# A helical minibinder against a Chloroflexota tyrosine phosphatase domain

The target is a tyrosine-specific protein phosphatase domain-containing protein from Chloroflexota: MTLTHIPLGAPGQVYRSPMPFSRFDANGRLLKAYQDAGVQVVVMLSSDAEGLERAGKDLRKAYAAAGMQVIYFPIEDFGVPGDLKGLNEALNAAIAQALTGKHLAVHCLAGLGRTGMFLALMARRLLRVNGRRAIEYVREYLPGAVQTEEQTQLVIEDRG

The starting binder has 87 residues: SVPLTPADRELKAEILEYLAEVERRAENGEDLGAERVADLVESQMRLFEHQRSKNGAAPDDPGNREFRAELERRLAAFEERMRRRQQ

Co-folded model of the target and the binder:
Amino acid sequence: MTLTHIPLGAPGQVYRSPMPFSRFDANGRLLKAYQDAGVQVVVMLSSDAEGLERAGKDLRKAYAAAGMQVIYFPIEDFGVPGDLKGLNEALNAAIAQALTGKHLAVHCLAGLGRTGMFLALMARRLLRVNGRRAIEYVREYLPGAVQTEEQTQLVIEDRG
Amino acid sequence: SVPLTPADRELKAEILEYLAEVERRAENGEDLGAERVADLVESQMRLFEHQRSKNGAAPDDPGNREFRAELERRLAAFEERMRRRQQ
């Protein structure tokens, strides 16, 4: 199943997925899977432009029509954010939603690099582990999580 | 043709190890890996091409085409193993 549960110790369940309606969701069933899992919040790490190009959809409009709130923090494919304050705000928002019991889905395009990085950063905070352990933990559920050396270093060097 | 750096060779090894783990999980009946192995191969090839571009390799550089052919052979072998298990 493309929707993967990542146990982070919060009352709200946190899921990883690839981008709905993209080539990684060729049958288009992933948004339905979000609904069936009770996902209420989507952390969208891809830009609107990437969603239009790769999924052929205004994804934020689709999520809103499904009753889901969007935490929008686009990161370039294979990249890291240059805006660390914005990253911390997105992480704090996602963690707050999970702590109140809301279920989240985190996605980029393939759901490995940017998504793995974000999930590892959430794991650092929620499980109180260092960056290397956080990456190892996420990879137990999602082999290949955190793809580039720059993404790895951001997780390791994170102070929050 | 842009030569492979030590970092490029390390990335190739990591990609092959990752794909082997995904294939093993798919062969053991885990849902996610089995249905999307071809798409995961493409994702890993995109990662390799991205790394190579840092040293000036075009997407169609002979080193990139060679690795893509290797990944395609691996995928074909995996698909054959899965088909034989269903007999």

The target site consists mostly of loops, which present hydrophobic groups (Met1, Phe24, Phe78, Leu112, Pro143) among polar ones (Arg23, Asp77, Gln147). Helical residues, including Arg139, Glu140 and Glu150, complete it. The binder initially engages this surface mainly through helix 2, with Tyr18 of helix 1 resting on target Pro143 and Gly144.

All structures and binding effects described here are computed, not measured. Each mutant is made from, and compared with, the current lead, the best design up to that point. Replacements always refer to the binder.

## Helix 2 along the target loops

Leu40Phe is predicted to be advantageous and becomes the current lead. Leucine only grazes target Leu112, whereas phenylalanine packs against it, suggesting that the ring better spans the gap to this hydrophobic patch. The binder also shifts, bringing its Arg36 onto target Met1 and its Glu42 onto target Phe24.

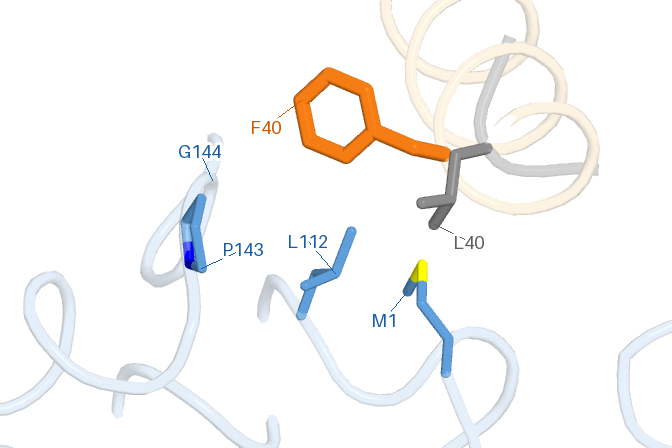
Leu40Phe beside target Met1, Leu112, Pro143 and Gly144, with the old side chain gray, the new one orange and target residues blue. The close-ups each come from a single predicted structure, whose polar contacts are dashed; the discussion ignores those that don't recur across predictions.

Phe40Val + His50Phe is predicted to bind far worse. Both original rings have hydrophobic partners, Phe40 in target Leu112 and His50 in target Phe78. Valine may be too short to keep the former, but the complex cannot be modelled reliably and the two effects remain entangled.

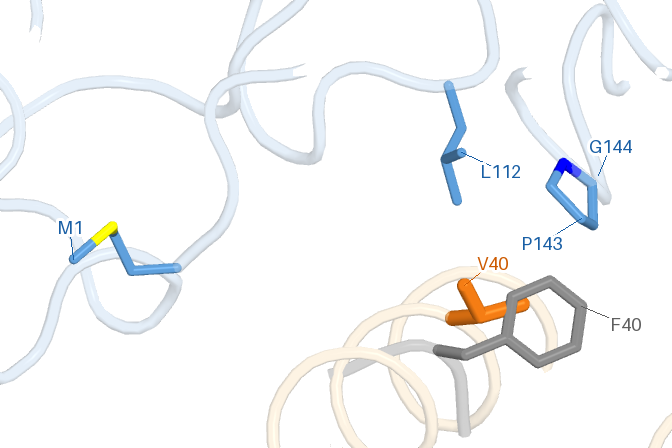
Phe40Val near target Met1, Leu112, Pro143 and Gly144.

Phe40Ile + Arg46Gln is far inferior by the score, with no dependable binding geometry. Besides removing the ring at 40, it neutralizes a helix 2 arginine that forms a salt bridge with target Asp77 and lies against Phe78. Any relief from the repulsion of nearby target Arg54 appears insufficient to offset the combined losses.

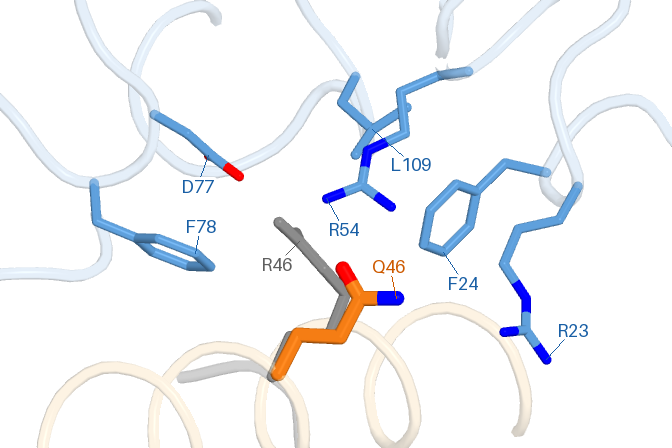
Arg46Gln among target Arg23, Arg54, Asp77 and Phe78.

With Glu42Asp + Leu47Phe, the modelled interface deteriorates sharply and the binder's placement becomes uncertain. Glu42 pairs with target Arg23 and packs on Phe24, while Leu47 fits against target Phe78 and Gln147. The shorter acid might fall short of its partner, or the added ring might crowd its neighbors.

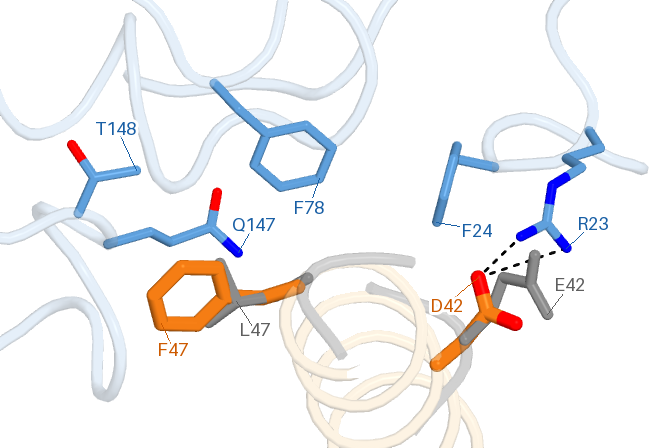
Glu42Asp + Leu47Phe with target Arg23, Phe24, Phe78 and Gln147.

## Helix 1 and the middle of helix 2

Tyr18Trp is predicted to diminish binding, and it yields no trustworthy complex. In the current lead this helix 1 tyrosine has no persistent target partner, so its contacts do not explain the loss.

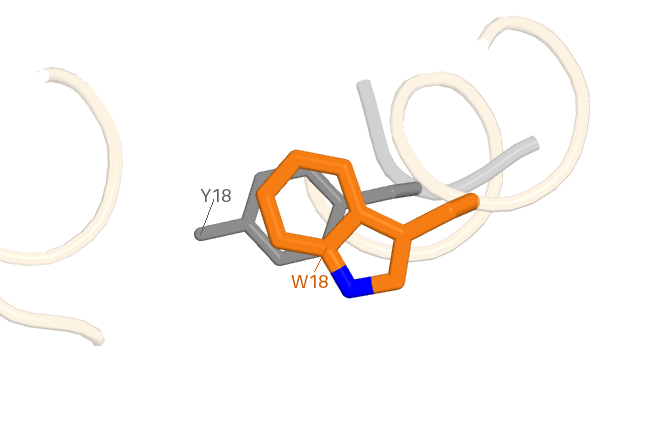
Tyr18Trp, with no target residue close enough to be drawn.

Ser43Tyr is predicted to be severely damaging. The serine, midway along helix 2, hydrogen-bonds to target Gln147. The mutant has no well-defined bound arrangement, plausibly because a rigid aromatic ring cannot fit among the surrounding loops.

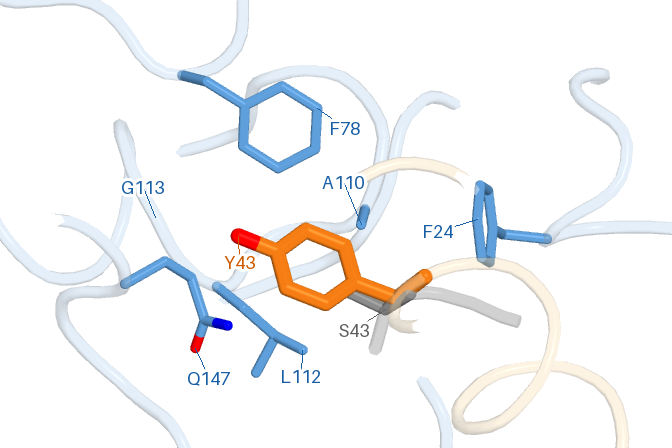
Ser43Tyr among target Phe24, Phe78, Ala110, Leu112 and Gln147.

Phe40Thr is likewise predicted to bind much worse, and no convincing complex emerges. A small, polar side chain is presumably a poor substitute for the ring against target Leu112. Valine and isoleucine share threonine's β-branching, which helices disfavor, so helix stability may contribute in all these cases.

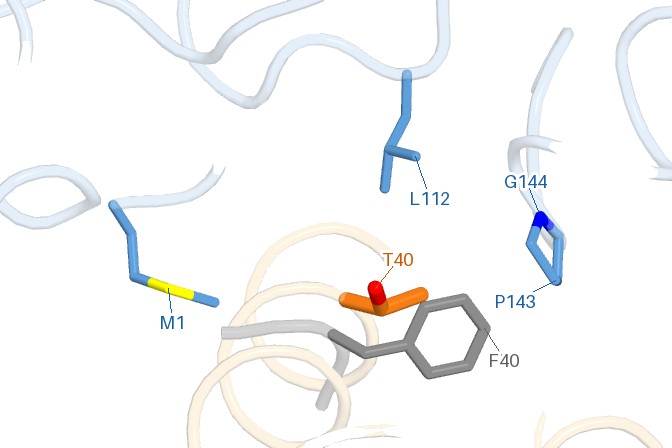
Phe40Thr facing target Met1, Leu112, Pro143 and Gly144.

Glu42Met is predicted to diminish binding greatly, leaving the binder without a credible position. Methionine offers similar reach but cannot form the salt bridge to target Arg23. Taken with the earlier aspartate mutant, this suggests that both charge and length matter, although aspartate was not tested alone.

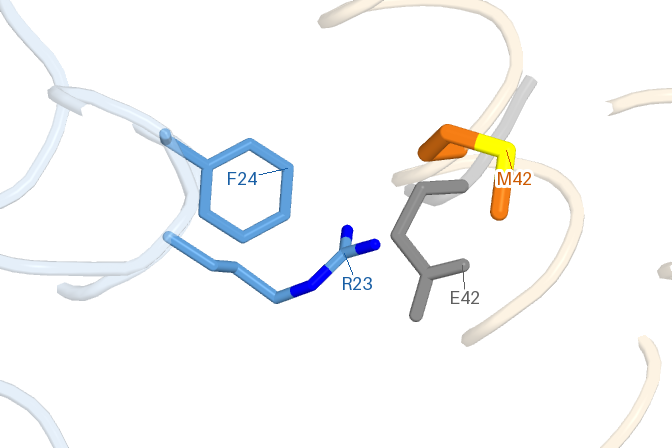
Glu42Met beside target Arg23 and Phe24.

Ser43Glu + Ala77Glu is predicted to boost binding substantially and becomes the current lead. Glu43 retains the hydrogen bond to target Gln147 and adds packing on Phe24 and Ala110, so this position has room for a longer, flexible side chain. As the binder shifts, its Tyr18 packs on target Arg139 and Pro143 and hydrogen-bonds to Arg139, while its Glu42 leaves Phe24. Binder position 77, in helix 3, has no lasting target contact before or after. Glu43 is thus the likelier contributor, but no mutant separates the two.

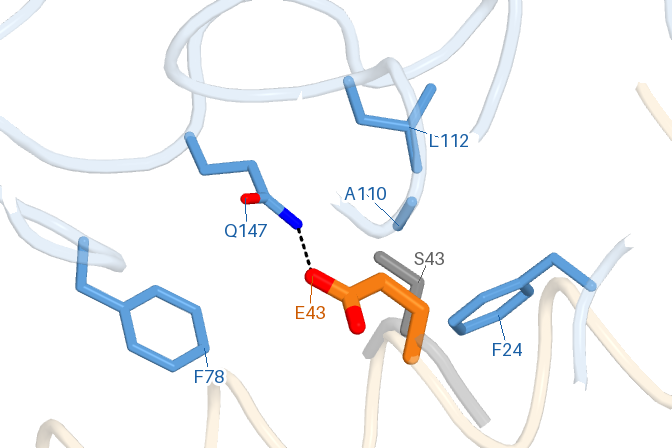
Ser43Glu with target Phe24, Phe78, Ala110, Leu112 and Gln147.

## The target's amino terminus and the Pro143 flank

The modelled interface improves with Arg36Gln, which is carried forward. The arginine, early in helix 2, packs on target Met1 and Thr2 but sits near the like charge of target Arg16. Glutamine gives up Thr2 and keeps Met1, on which binder Leu32 now also settles. Removing the repulsion probably accounts for some of the gain.

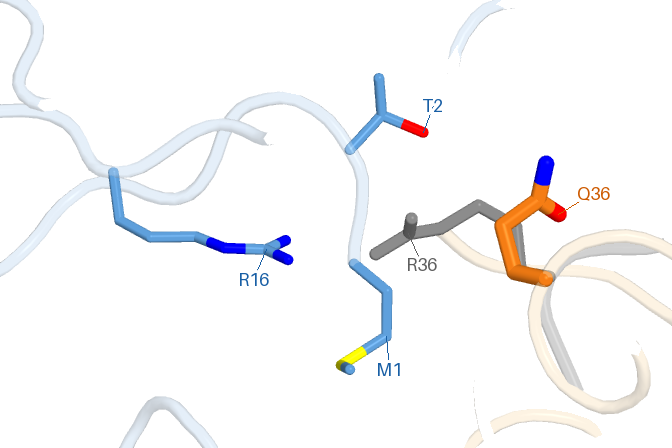
Arg36Gln near target Met1, Thr2 and Arg16.

Arg25Glu + Arg46Met is far inferior by the score and cannot be placed with confidence. Arg25, in helix 1, hydrogen-bonds to the backbone of target Glu140 and packs on Pro143. Glutamate cannot donate that bond, and methionine at 46 cannot pair with target Asp77. Either loss could be responsible.

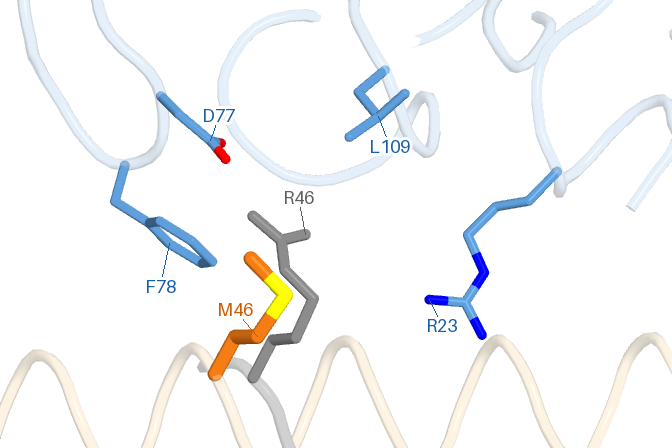
Arg46Met with target Arg23, Asp77, Phe78 and Leu109.

Arg25Leu is predicted to bind worse. Leucine preserves the packing on target Pro143 but forfeits the hydrogen bond to the Glu140 backbone, which suggests that arginine's polar tip adds something its hydrocarbon stem cannot supply.

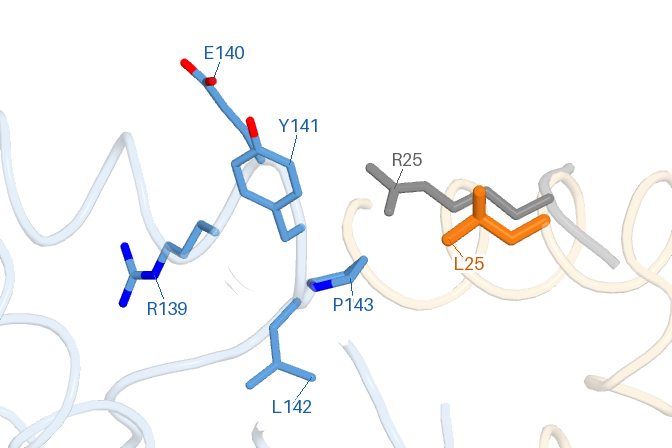
Arg25Leu alongside target Arg139, Glu140, Tyr141 and Pro143.

Leu32Tyr + Leu47Ser is predicted to be tolerated, scoring about level with the current lead, which is retained. Loop residue 32 trades its packing on target Met1 for a glancing approach to Leu142 and Pro143, and Ser47 only brushes target Phe78 and Gln147. Binder Phe40 gains contact with Pro143, perhaps in compensation. Neither leucine appears indispensable.

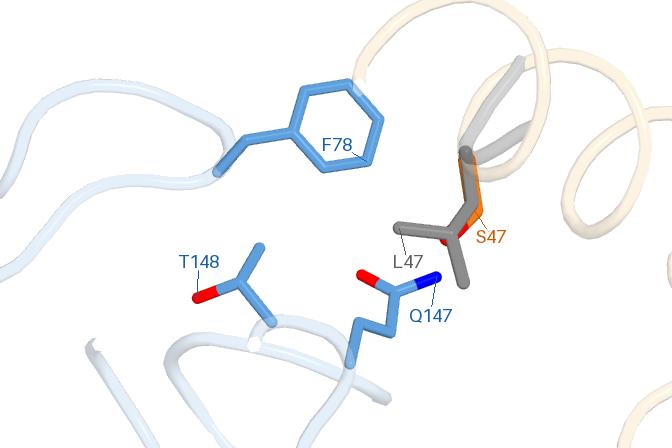
Leu47Ser opposite target Phe78, Gln147 and Thr148.

## The Gln147 region and its neighbors

Glu43Tyr is predicted to be highly damaging, with no reliable complex. It removes the side chain that packs on target Phe24 and Ala110 and hydrogen-bonds to Gln147. Tyrosine has now fared poorly in place of both serine and glutamate, consistent with a space unsuited to a broad ring.

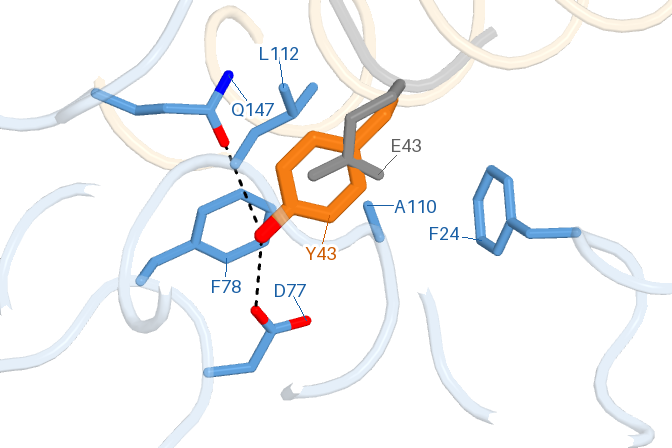
Glu43Tyr among target Phe24, Asp77, Phe78, Ala110 and Gln147.

With Gln44Leu, the modelled interface deteriorates greatly. This helix 2 glutamine touches target Leu112 and Gln147 only lightly, and leucine keeps neither contact. The binder moves, and its Tyr18 loses target Arg139 and Pro143. New interactions (binder Phe40 with target Gly144, Glu43 with Leu112, and a Glu42 salt bridge to Arg23) evidently do not compensate.

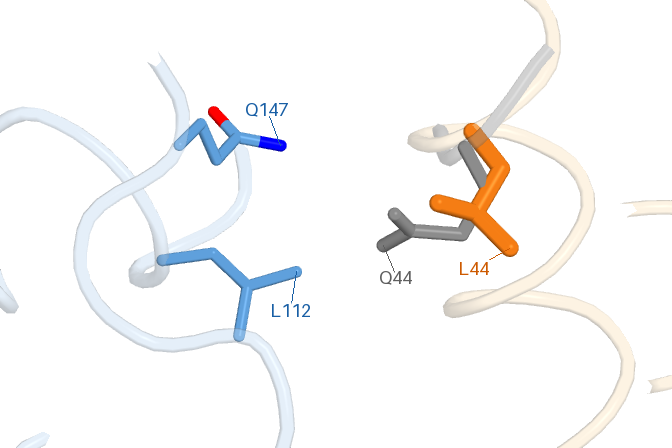
Gln44Leu near target Leu112 and Gln147.

Arg25Gln + Arg46Lys is predicted to bind far worse. Gln25 hydrogen-bonds to the backbone of target Met1 instead of Glu140. Lys46, although still positive, loses the salt bridge to target Asp77 and scarcely reaches Phe78. The binder is repositioned, with its Ala7, Glu10 and Leu11 meeting target Glu149, Arg139 and Gln147, respectively, and its Tyr18 leaving Arg139 and Gly144. Neither replacement can be singled out as the cause.

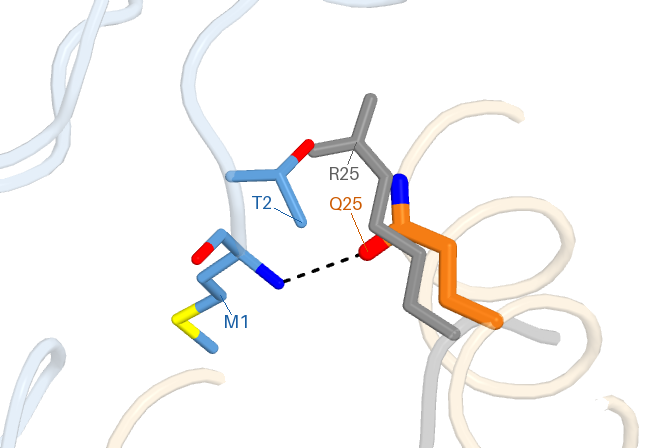
Arg25Gln near target Met1 and Thr2, with the old binder superposed on the new pose.

Gln44His is markedly inferior by the score. Histidine only skims target Leu112, Gly144 and Gln147, yet the binder shifts again. Its Phe40 gains target Pro143 and its Glu42 pairs with Arg23, but its Tyr18 loses Arg139 and Pro143, and its Glu43 approaches the like charge of target Asp77. Since leucine also displaces Tyr18, Gln44 may help set the binder's orientation despite its light contacts.

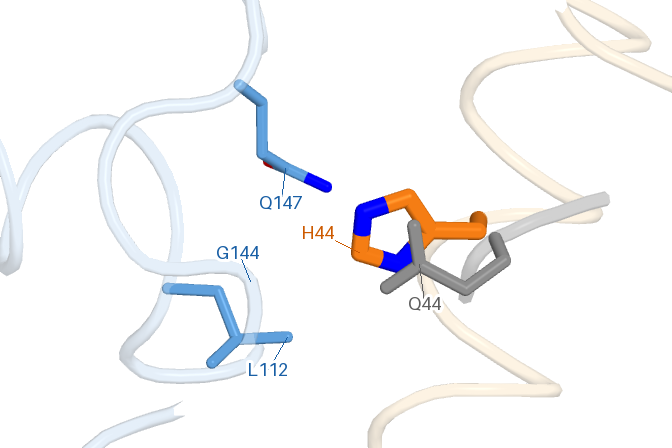
Gln44His beside target Leu112, Gly144 and Gln147.

## The interface as a whole

The best design carries Arg36Gln + Leu40Phe + Ser43Glu + Ala77Glu. It is predicted to bind far better than the starting binder, and its interface is modelled with confidence.

Its sequence is: SVPLTPADRELKAEILEYLAEVERRAENGEDLGAEQVADFVEEQMRLFEHQRSKNGAAPDDPGNREFRAELERRLAEFEERMRRRQQ

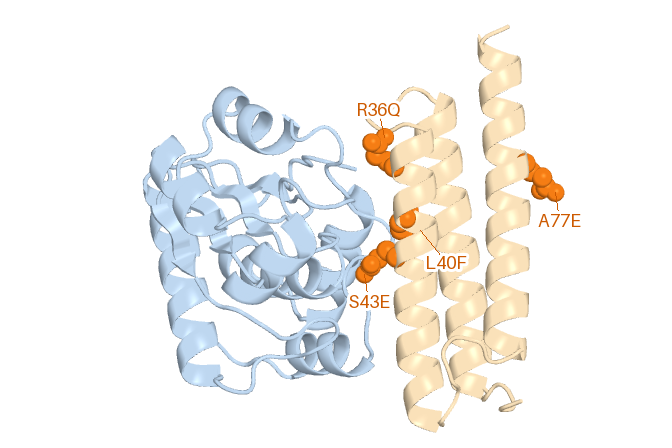
The final complex, with the target pale blue, the binder pale orange and the side chains that differ from the start as orange spheres.

The predictions favor a binder whose helix 2 combines hydrophobic packing with well-placed charges. Position 40 prefers phenylalanine against target Leu112 and Met1, and position 36 prefers neutral glutamine near target Arg16. Glutamate suits 42, beside target Arg23, and 43, between target Phe24, Ala110 and Gln147, although the gain at 43 comes together with Ala77Glu. Arginine at 46 pairs with target Asp77 and is worth keeping, with the caveat that it is only ever replaced alongside another residue. Binder Leu47 and His50 cover target Phe78, while Lys54, which is not varied, pairs with target Glu150.

On helix 1, the models favor tyrosine at 18, against target Arg139, Pro143 and Gly144, and arginine at 25, reaching the target's Glu140 backbone. They argue against small β-branched residues at 40, tyrosine at 43, tryptophan at 18, hydrophobic substitutes at 25 or 42, and leucine or histidine in place of Gln44.